The nanobody covered a patch of a Cytophagales gamma-glutamylcyclotransferase made of loops and short helical stretches, where exposed aromatic side chains lay beside acidic ones.

Target sequence: MKKQANYLFVYGTLMRGFNNPFAATLRKHSSFAGLGHFTGELYRISWYPGALYLPKSTTSVHGEVYKLIHFETLIEQLDLYEEIDSNEAQSLYIRREVPVMTERQEVISCWTYLYNQPVLAADLIPSGRFTA

Starting nanobody: QVQLVESGGGVVQAGGSLRLSCAASGSNYSIKIAAWYRQAPGNVRRLVAAIKIRFNYANYEDSVRGRFTISRDNAENTVSLQMNSLKPEDTAIYYCNVLLRNRITKTYLQSWGQGTQVTVSS

Folding the sequences together gives this model.
């Protein structure tokens, strides 16, 4: 499988329209590559969401795709923002590559931050779209 | 067994100040992410202020920006909301919501406070 350029898929507070200094950092070190979705479920955890990658799900998580220009610099800062722990099993989020379907009907392998703690069914966002 | 203890609510005249606190019981917990919500009578609970502690990143509802400040103490077990220049429309039940990390087990716990009333009179 050919490794793609480093893409990031964001579905939460790093998207455009959120007042987040790390969203500004993301845009400084990347270019917007469009909208997309991956198969899974989106949950409202608190003022921030969490997504699960579930390739057999009938639902999708919708968000934004960014092509990373300064991957090493950017990803270190984003991992800290997403509370990535040295022991991955204990992290709040885990960073994974997932297949993202774009609006141009292309599949791009993207990094994304998947929620790594228990979720409550009542917190499901049925639309798979996080809004402020 | 974690309890959140909210304090600092009460009645204040318009233009006054209050400081809300939300403290997690137990020395093994550190607050990593926190928020204050409020709910006026007949309305939904709305986000007022939020913080990711590691980055000192705080975000505020537009109506409180510049007047309210969310923070965590140095001991990492208490989050506060400093509320200045209070207005009658700030009257609501205020709820804290925190993500706690157990420093020993490395597990996370999301928890809500029970709510504290803030009443701002004209």
């Amino acid at each position: 499988m050919k490794k793609q350029a480093n893409y990031l898929f964001v579905y939460g507070t790093l998207m455009r329209g959120f007042n987040n200094p790390f969203a500004a950092t993301l845009r400084k070190h990347s270019s917007f590559a469009g909208l997309g979705h991956f198969t899974g479920e989106l949950y409202r955890i608190s003022w921030y969401p969490g997504a699960l990658y579930l390739p057999k799900s009938t639902t999708s998580v919708h968000g934004e795709v960014y092509k990373l220009i300064h991957f090493e610099t950017l990803i270190e800062q984003l991992d800290l923002y997403e509370e990535i722990d040295s022991n991955e099993a204990q992290s709040l989020y885990i960073r994974r590559e997932v297949p993202v379907m774009t609006e141009r009907q292309e599949v791009i392998s993207c990094w994304t931050y998947l929620y790594n703690q228990p979720v409550l069914a009542a917190d499901l966002i049925p639309s798979g779209r996080f809004t402020a | 067994q974690v309890q959140l203890v909210e304090s600092g609510g009460g009645v204040v005249q318009a233009g006054g100040s209050l400081r809300l606190s939300c403290a997690a019981s137990g020395s093994n917990y550190s607050i990593k992410i926190a928020a204050w919500y409020r709910q006026a009578p007949g309305n939904v609970r709305r986000l007022v202020a939020a913080i990711k502690i590691r980055f000192n990143y705080a975000n505020y509802e537009d109506s409180v920006r510049g007047r309210f400040t969310i923070s965590r103490d140095n001991a990492e077990n208490t989050v506060s909301l400093q509320m200045n220049s209070l207005k009658p429309e700030d009257t609501a039940i205020y709820y804290c919501n925190v993500l706690l990390r157990n420093r020993i087990t490395k597990t996370y716990l999301q928890s809500w406070g029970q709510g504290t009333q803030v009443t701002v009179s004209s």

Every structure and outcome here was computed, and no affinity was measured. Numbering is sequential along each chain, rather than by an antibody scheme.

At the start, the binder's CDR1, CDR2 and framework surrounded target Trp47. CDR2 also covered target Asn19 to Phe22, Leu80 and Tyr81, while CDR3 reached target Asp85, Gln90 and Leu92. Each step mutated the parent sequence, meaning the best design up to then.

## Step 1: Positions 52 and 57

Mutating lysine 52 to tryptophan and tyrosine 57 to glutamine, both in CDR2, gave predicted binding weaker than the parent's. Lys52 had lain against target Trp47 and Tyr81, and Tyr57 against Asn19 to Pro21 and Trp47. The variant could not be placed reliably, so crowding at 52 and the missing ring at 57 were only possible explanations.

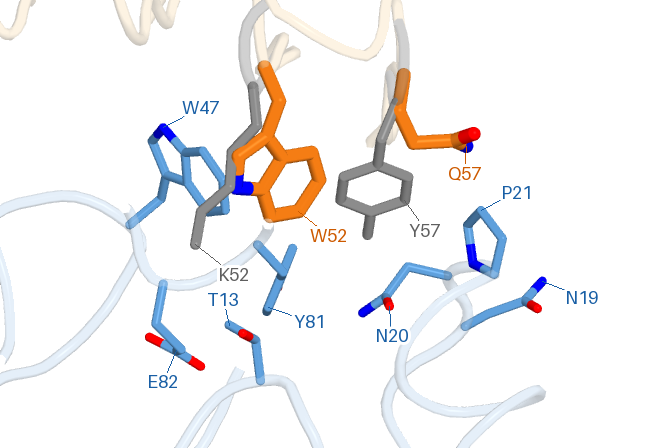
Lysine 52 to tryptophan and tyrosine 57 to glutamine near target Asn19, Trp47 and Tyr81, with old side chains gray, new ones orange and target residues blue. Here and below, any dashes link polar atoms that lie close in one sampled model; some don't hold up in repeat predictions, and the text doesn't count them.

## Step 2: Positions 99 and 108

With leucine 99 to tryptophan and tyrosine 108 to arginine in CDR3, binding was expected to fall sharply. Both original residues had rested on target Leu92. No dependable pose emerged, but extra bulk or charge may have suited that hydrophobic contact poorly.

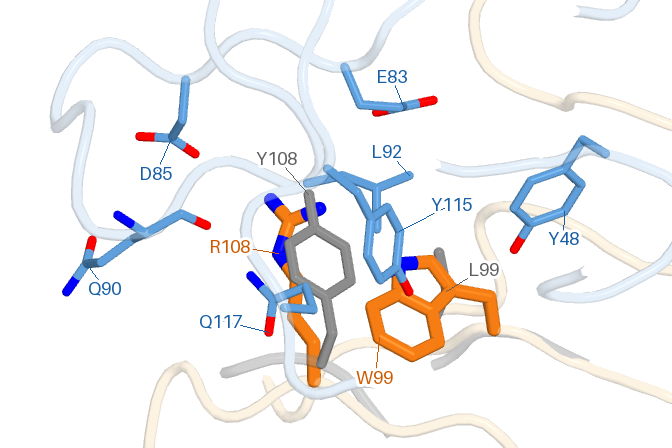
Leucine 99 to tryptophan and tyrosine 108 to arginine, laid onto the parent's pose near target Gln90, Leu92 and Gln117.

## Step 3: Positions 34 and 110

Alanine 34 to methionine in CDR1, with glutamine 110 to arginine in CDR3, severely undermined the modeled interaction. Ala34 had made a backbone hydrogen bond to target Trp47, and Gln110 had bonded to target Tyr48. Either larger side chain might have crowded this loop, though the pose was too uncertain to tell.

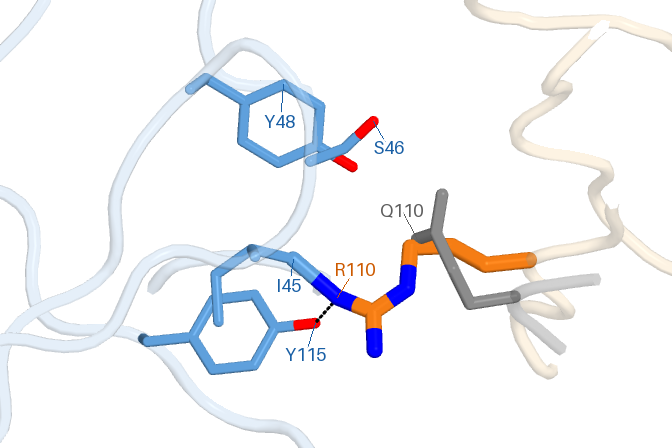
Glutamine 110 to arginine beside target Ile45, Ser46 and Tyr48.

## Step 4: Positions 51 and 59

There was reason to expect that isoleucine 51 to glutamine and asparagine 59 to serine, in CDR2, left binding about the same. Before and after, these positions only grazed target Trp47 and Asn19, respectively. Binder Tyr57 lost its contact with Trp47 and Gln110 its bond to Tyr48, at little apparent cost. The parent was kept.

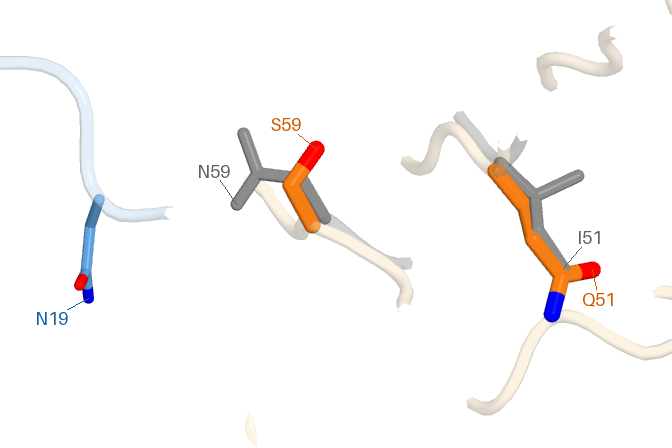
Isoleucine 51 to glutamine and asparagine 59 to serine, with target Asn19.

## Step 5: Positions 52 and 110

The model suggested that lysine 52 to aspartate and glutamine 110 to aspartate loosened binding. The original side chains had hydrogen-bonded to the target's Tyr81 backbone and to Tyr48, and shorter acids might not have reached them. Without a trustworthy pose, neither mutation could be singled out.

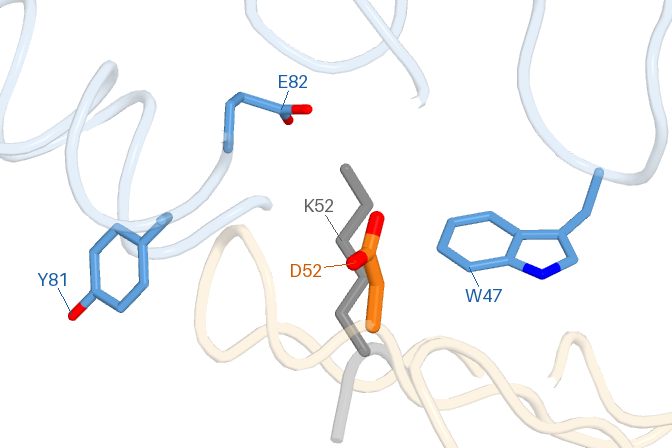
Lysine 52 to aspartate near target Trp47, Tyr81 and Glu82.

## Step 6: Positions 33 and 110

For isoleucine 33 to lysine in CDR1 and glutamine 110 to leucine, the computed result was a gain in binding. Lys33 lay on target Trp47 and Tyr48 as isoleucine had, presumably using its hydrocarbon stem. Leu110 traded the Tyr48 hydrogen bond for hydrophobic contact with target Ile45. Binder Lys32 gained a salt bridge to target Glu83, although Arg54 lost its bond to Leu80 and Tyr57 left Trp47. Both mutations entered the parent sequence, their contributions unresolved.

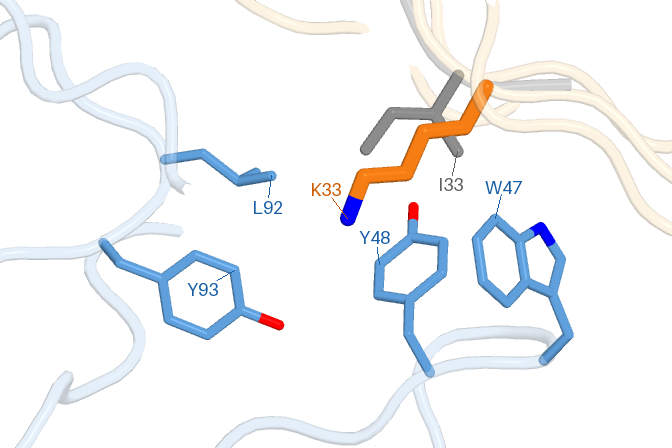
Isoleucine 33 to lysine against target Trp47 and Tyr48.

## Step 7: Positions 34 and 110

The variant with alanine 34 to serine and leucine 110 to phenylalanine was predicted to bind far more weakly than the new parent. Ala34 had sat at the edge of target Trp47 and Leu110 on Ile45. No reliable pose was found. As in step 3, both positions had grown, hinting that at least one had little room.

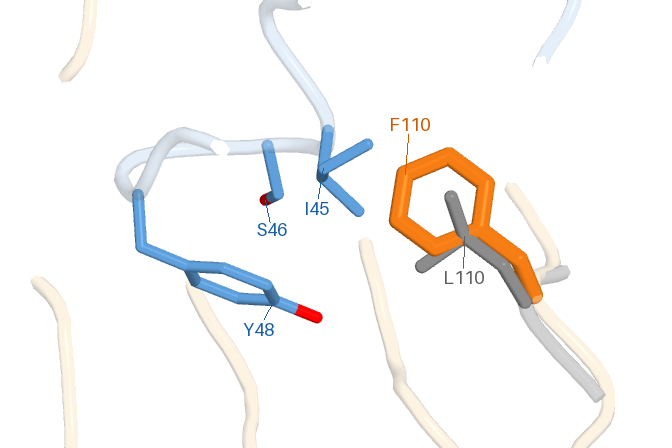
Leucine 110 to phenylalanine near target Ile45, Ser46 and Tyr48.

## Step 8: Positions 50 and 55

With alanine 50 to tryptophan and phenylalanine 55 to leucine in CDR2, binding was expected to decrease. Leu55 kept target Leu80 and Tyr81 but no longer reached Phe22. Trp50 still touched target Trp47, yet binder Lys33 lost that ring, Tyr37 its bond to Ser46, and Lys32 its salt bridge. New hydrogen bonds to target Asn19 and Gln90 apparently could not make up for the disturbed packing.

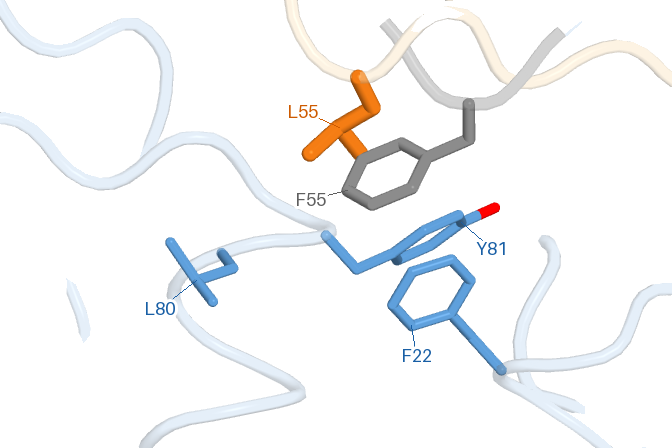
Phenylalanine 55 to leucine beside target Phe22, Leu80 and Tyr81.

## Step 9: Positions 105 and 108

Threonine 105 to alanine and tyrosine 108 to phenylalanine, in CDR3, preserved the modeled interaction at roughly the parent's level. Position 105 gave up only a glancing contact with target Gln90. Phe108 covered target Leu92 and Gln117 as tyrosine had, suggesting that the hydroxyl was dispensable. Neither mutation was retained.

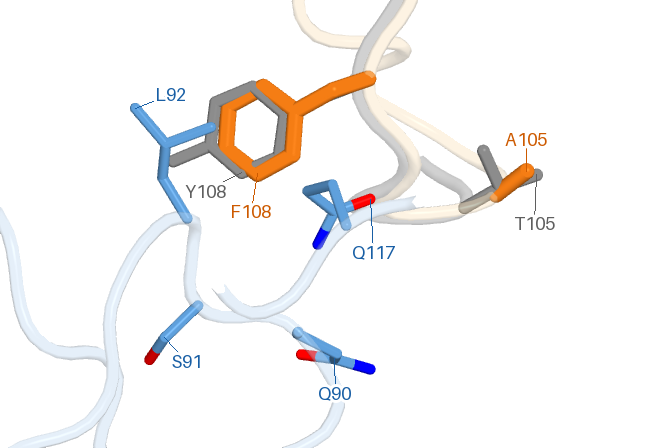
Threonine 105 to alanine and tyrosine 108 to phenylalanine near target Gln90, Leu92 and Gln117.

## Step 10: Positions 59 and 101

Asparagine 59 to arginine, with arginine 101 to threonine in CDR3, was expected to weaken binding. Arg59 reached target Phe18 and Ala132, and the binder gained contacts with Trp47 and Glu83. Thr101, however, made no lasting contact, forfeiting arginine's salt bridge to target Asp85 and hydrogen bond to the Gln90 backbone. That loss probably outweighed the gains.

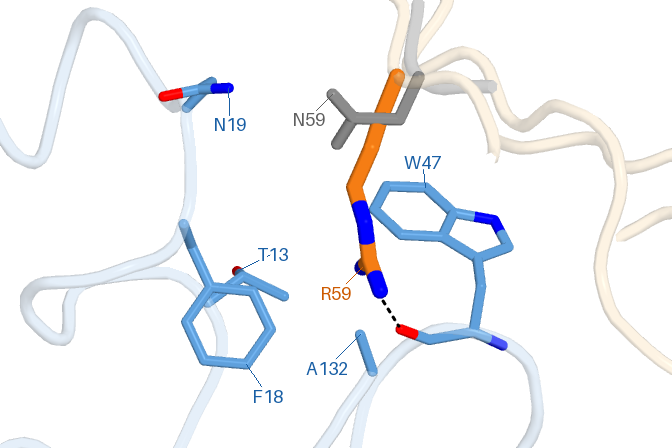
Asparagine 59 to arginine near target Phe18, Asn19 and Ala132.

## Step 11: Positions 59 and 110

The model suggested that asparagine 59 to aspartate and leucine 110 to asparagine hardly changed binding. Asp59 lost a faint contact with target Asn19, which binder Tyr57 also stopped packing against. Asn110 merely brushed target Ile45, Ser46 and Tyr48, so leucine's packing seemed inessential. The parent stayed unchanged.

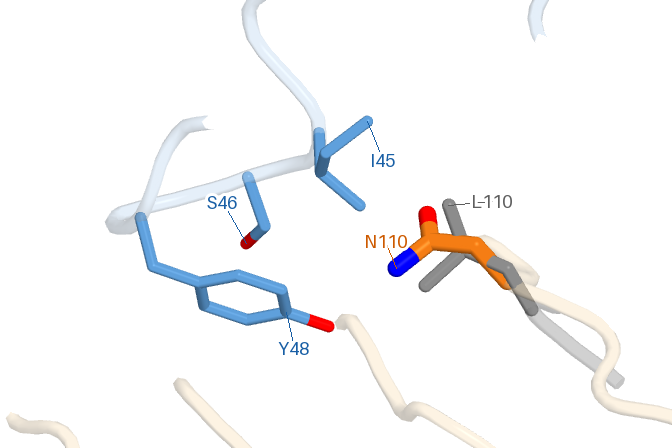
Leucine 110 to asparagine beside target Ile45, Ser46 and Tyr48.

## Step 12: Positions 101 and 110

For arginine 101 to phenylalanine and leucine 110 to asparagine, the computed result was a loss of binding. Phe101 only skimmed target Gln90 and could not pair with Asp85, and the salt bridge from binder Lys32 to Glu83 also disappeared. Since Asn110 had been tolerated in step 11, removing the arginine was the likelier cause.

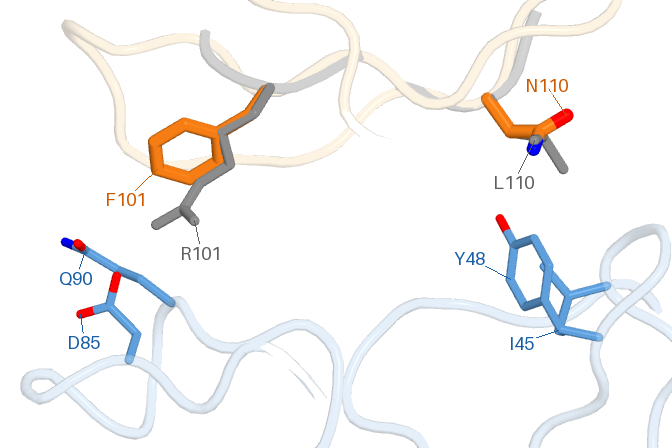
Arginine 101 to phenylalanine and leucine 110 to asparagine, with target Ile45, Tyr48, Asp85 and Gln90.

## Step 13: Positions 105 and 108

The variant with threonine 105 to phenylalanine and tyrosine 108 to lysine was predicted to bind much more weakly. It had no credible pose. As in step 2, a flexible cation had replaced the ring over target Leu92 and Gln117, which suggested that the ring mattered, though bulk at 105 beside target Gln90 could have contributed.

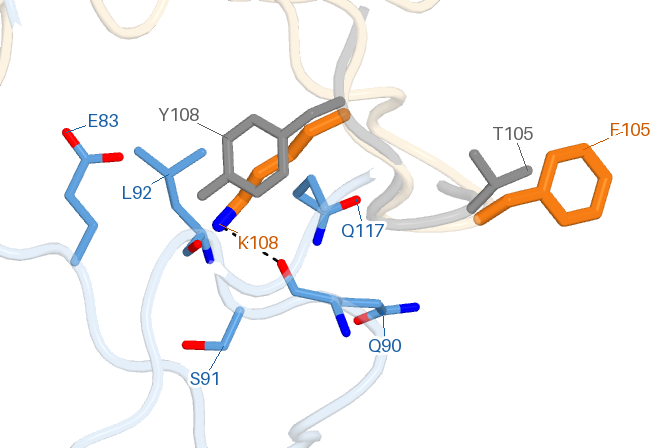
Threonine 105 to phenylalanine and tyrosine 108 to lysine near target Gln90, Leu92 and Gln117.

## Step 14: Positions 57 and 108

With tyrosine 57 to phenylalanine and tyrosine 108 to tryptophan, binding was expected to increase. Phe57 gave up hydrogen bonds to the target's Asn19 and Asn20 backbone but still lay along Asn19 to Pro21. Trp108 kept target Leu92 and Gln117, extended to Glu83 and hydrogen-bonded to the Gln90 backbone, plausibly through its indole nitrogen. Binder Lys52 replaced Lys32 in the salt bridge to Glu83. Both mutations were carried forward.

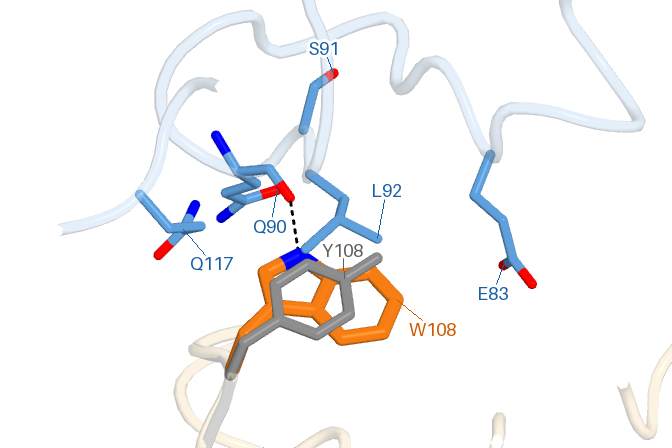
Tyrosine 108 to tryptophan among target Glu83, Gln90, Leu92 and Gln117.

## Step 15: Positions 52 and 106

Lysine 52 to aspartate, with lysine 106 to arginine in CDR3, greatly strengthened the modeled interaction. Arg106 stayed on target Gln90 and added a salt bridge to Asp85. Asp52 surrendered lysine's contacts with target Tyr81 and Glu83 and settled against Trp47, which binder Phe57 now also reached, perhaps because space had opened. Asp52 had fared poorly in step 5, with a different partner and parent, so its own contribution remained uncertain. Both mutations joined the parent sequence.

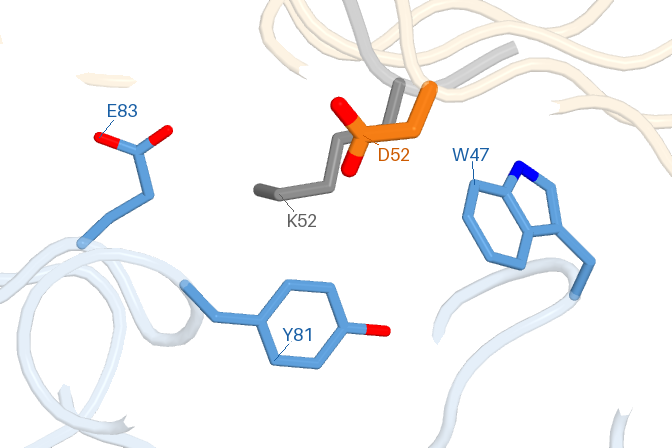
Lysine 52 to aspartate near target Trp47, Tyr81 and Glu83.

## Step 16: Positions 55 and 107

Phenylalanine 55 to aspartate, with threonine 107 to serine in CDR3, was expected to make binding weaker. Asp55 touched target Pro21 and Phe22 but abandoned Leu80 and Tyr81, a greasy patch ill suited to a carboxylate. Binder Phe57 lost Trp47 and Tyr81, and Ala34 its bond to Trp47. Gains elsewhere, including a backbone hydrogen bond from Ser107 to target Gln90, apparently fell short.

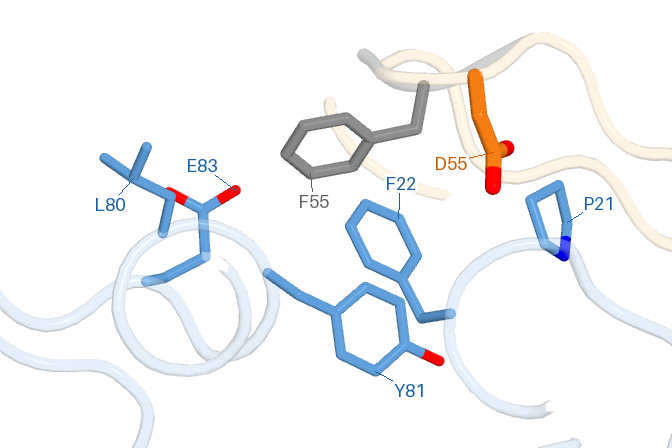
Phenylalanine 55 to aspartate near target Pro21, Phe22, Leu80 and Tyr81.

## What the target wants

The best design came from step 15 and carried Lys33, Asp52, Phe57, Arg106, Trp108 and Leu110. Its interface was modeled with confidence, and its predicted binding far exceeded the starting nanobody's.

Final nanobody: QVQLVESGGGVVQAGGSLRLSCAASGSNYSIKKAAWYRQAPGNVRRLVAAIDIRFNFANYEDSVRGRFTISRDNAENTVSLQMNSLKPEDTAIYYCNVLLRNRITRTWLLSWGQGTQVTVSS

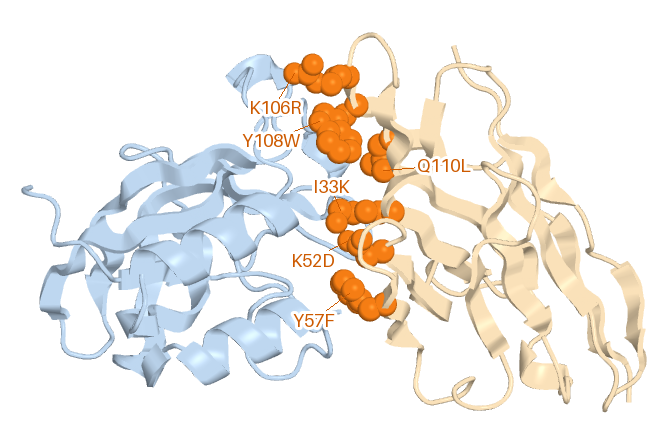
The final complex, with the target pale blue, the binder pale orange and side chains differing from the start as orange spheres.

The predictions favored enclosing target Trp47 with binder Lys33, Tyr37, Leu47, Asp52 and Phe57, while keeping alanine at 34 and 50. They favored aromatic rings at binder 55, over target Phe22, Leu80 and Tyr81, and at 108, beside Leu99 on target Leu92. The target's acids were best met by arginines, with binder 54 facing Glu83 and both 101 and 106 facing Asp85. Binder positions 51, 59 and 105 tolerated some substitution, and 110 accepted leucine or asparagine.

The changes to avoid, bearing in mind that all were tested in pairs, were enlarging 34 or 50, removing the ring at 55 or 57, losing Arg101, placing a cation at 108, and putting a charged or aromatic residue at 110.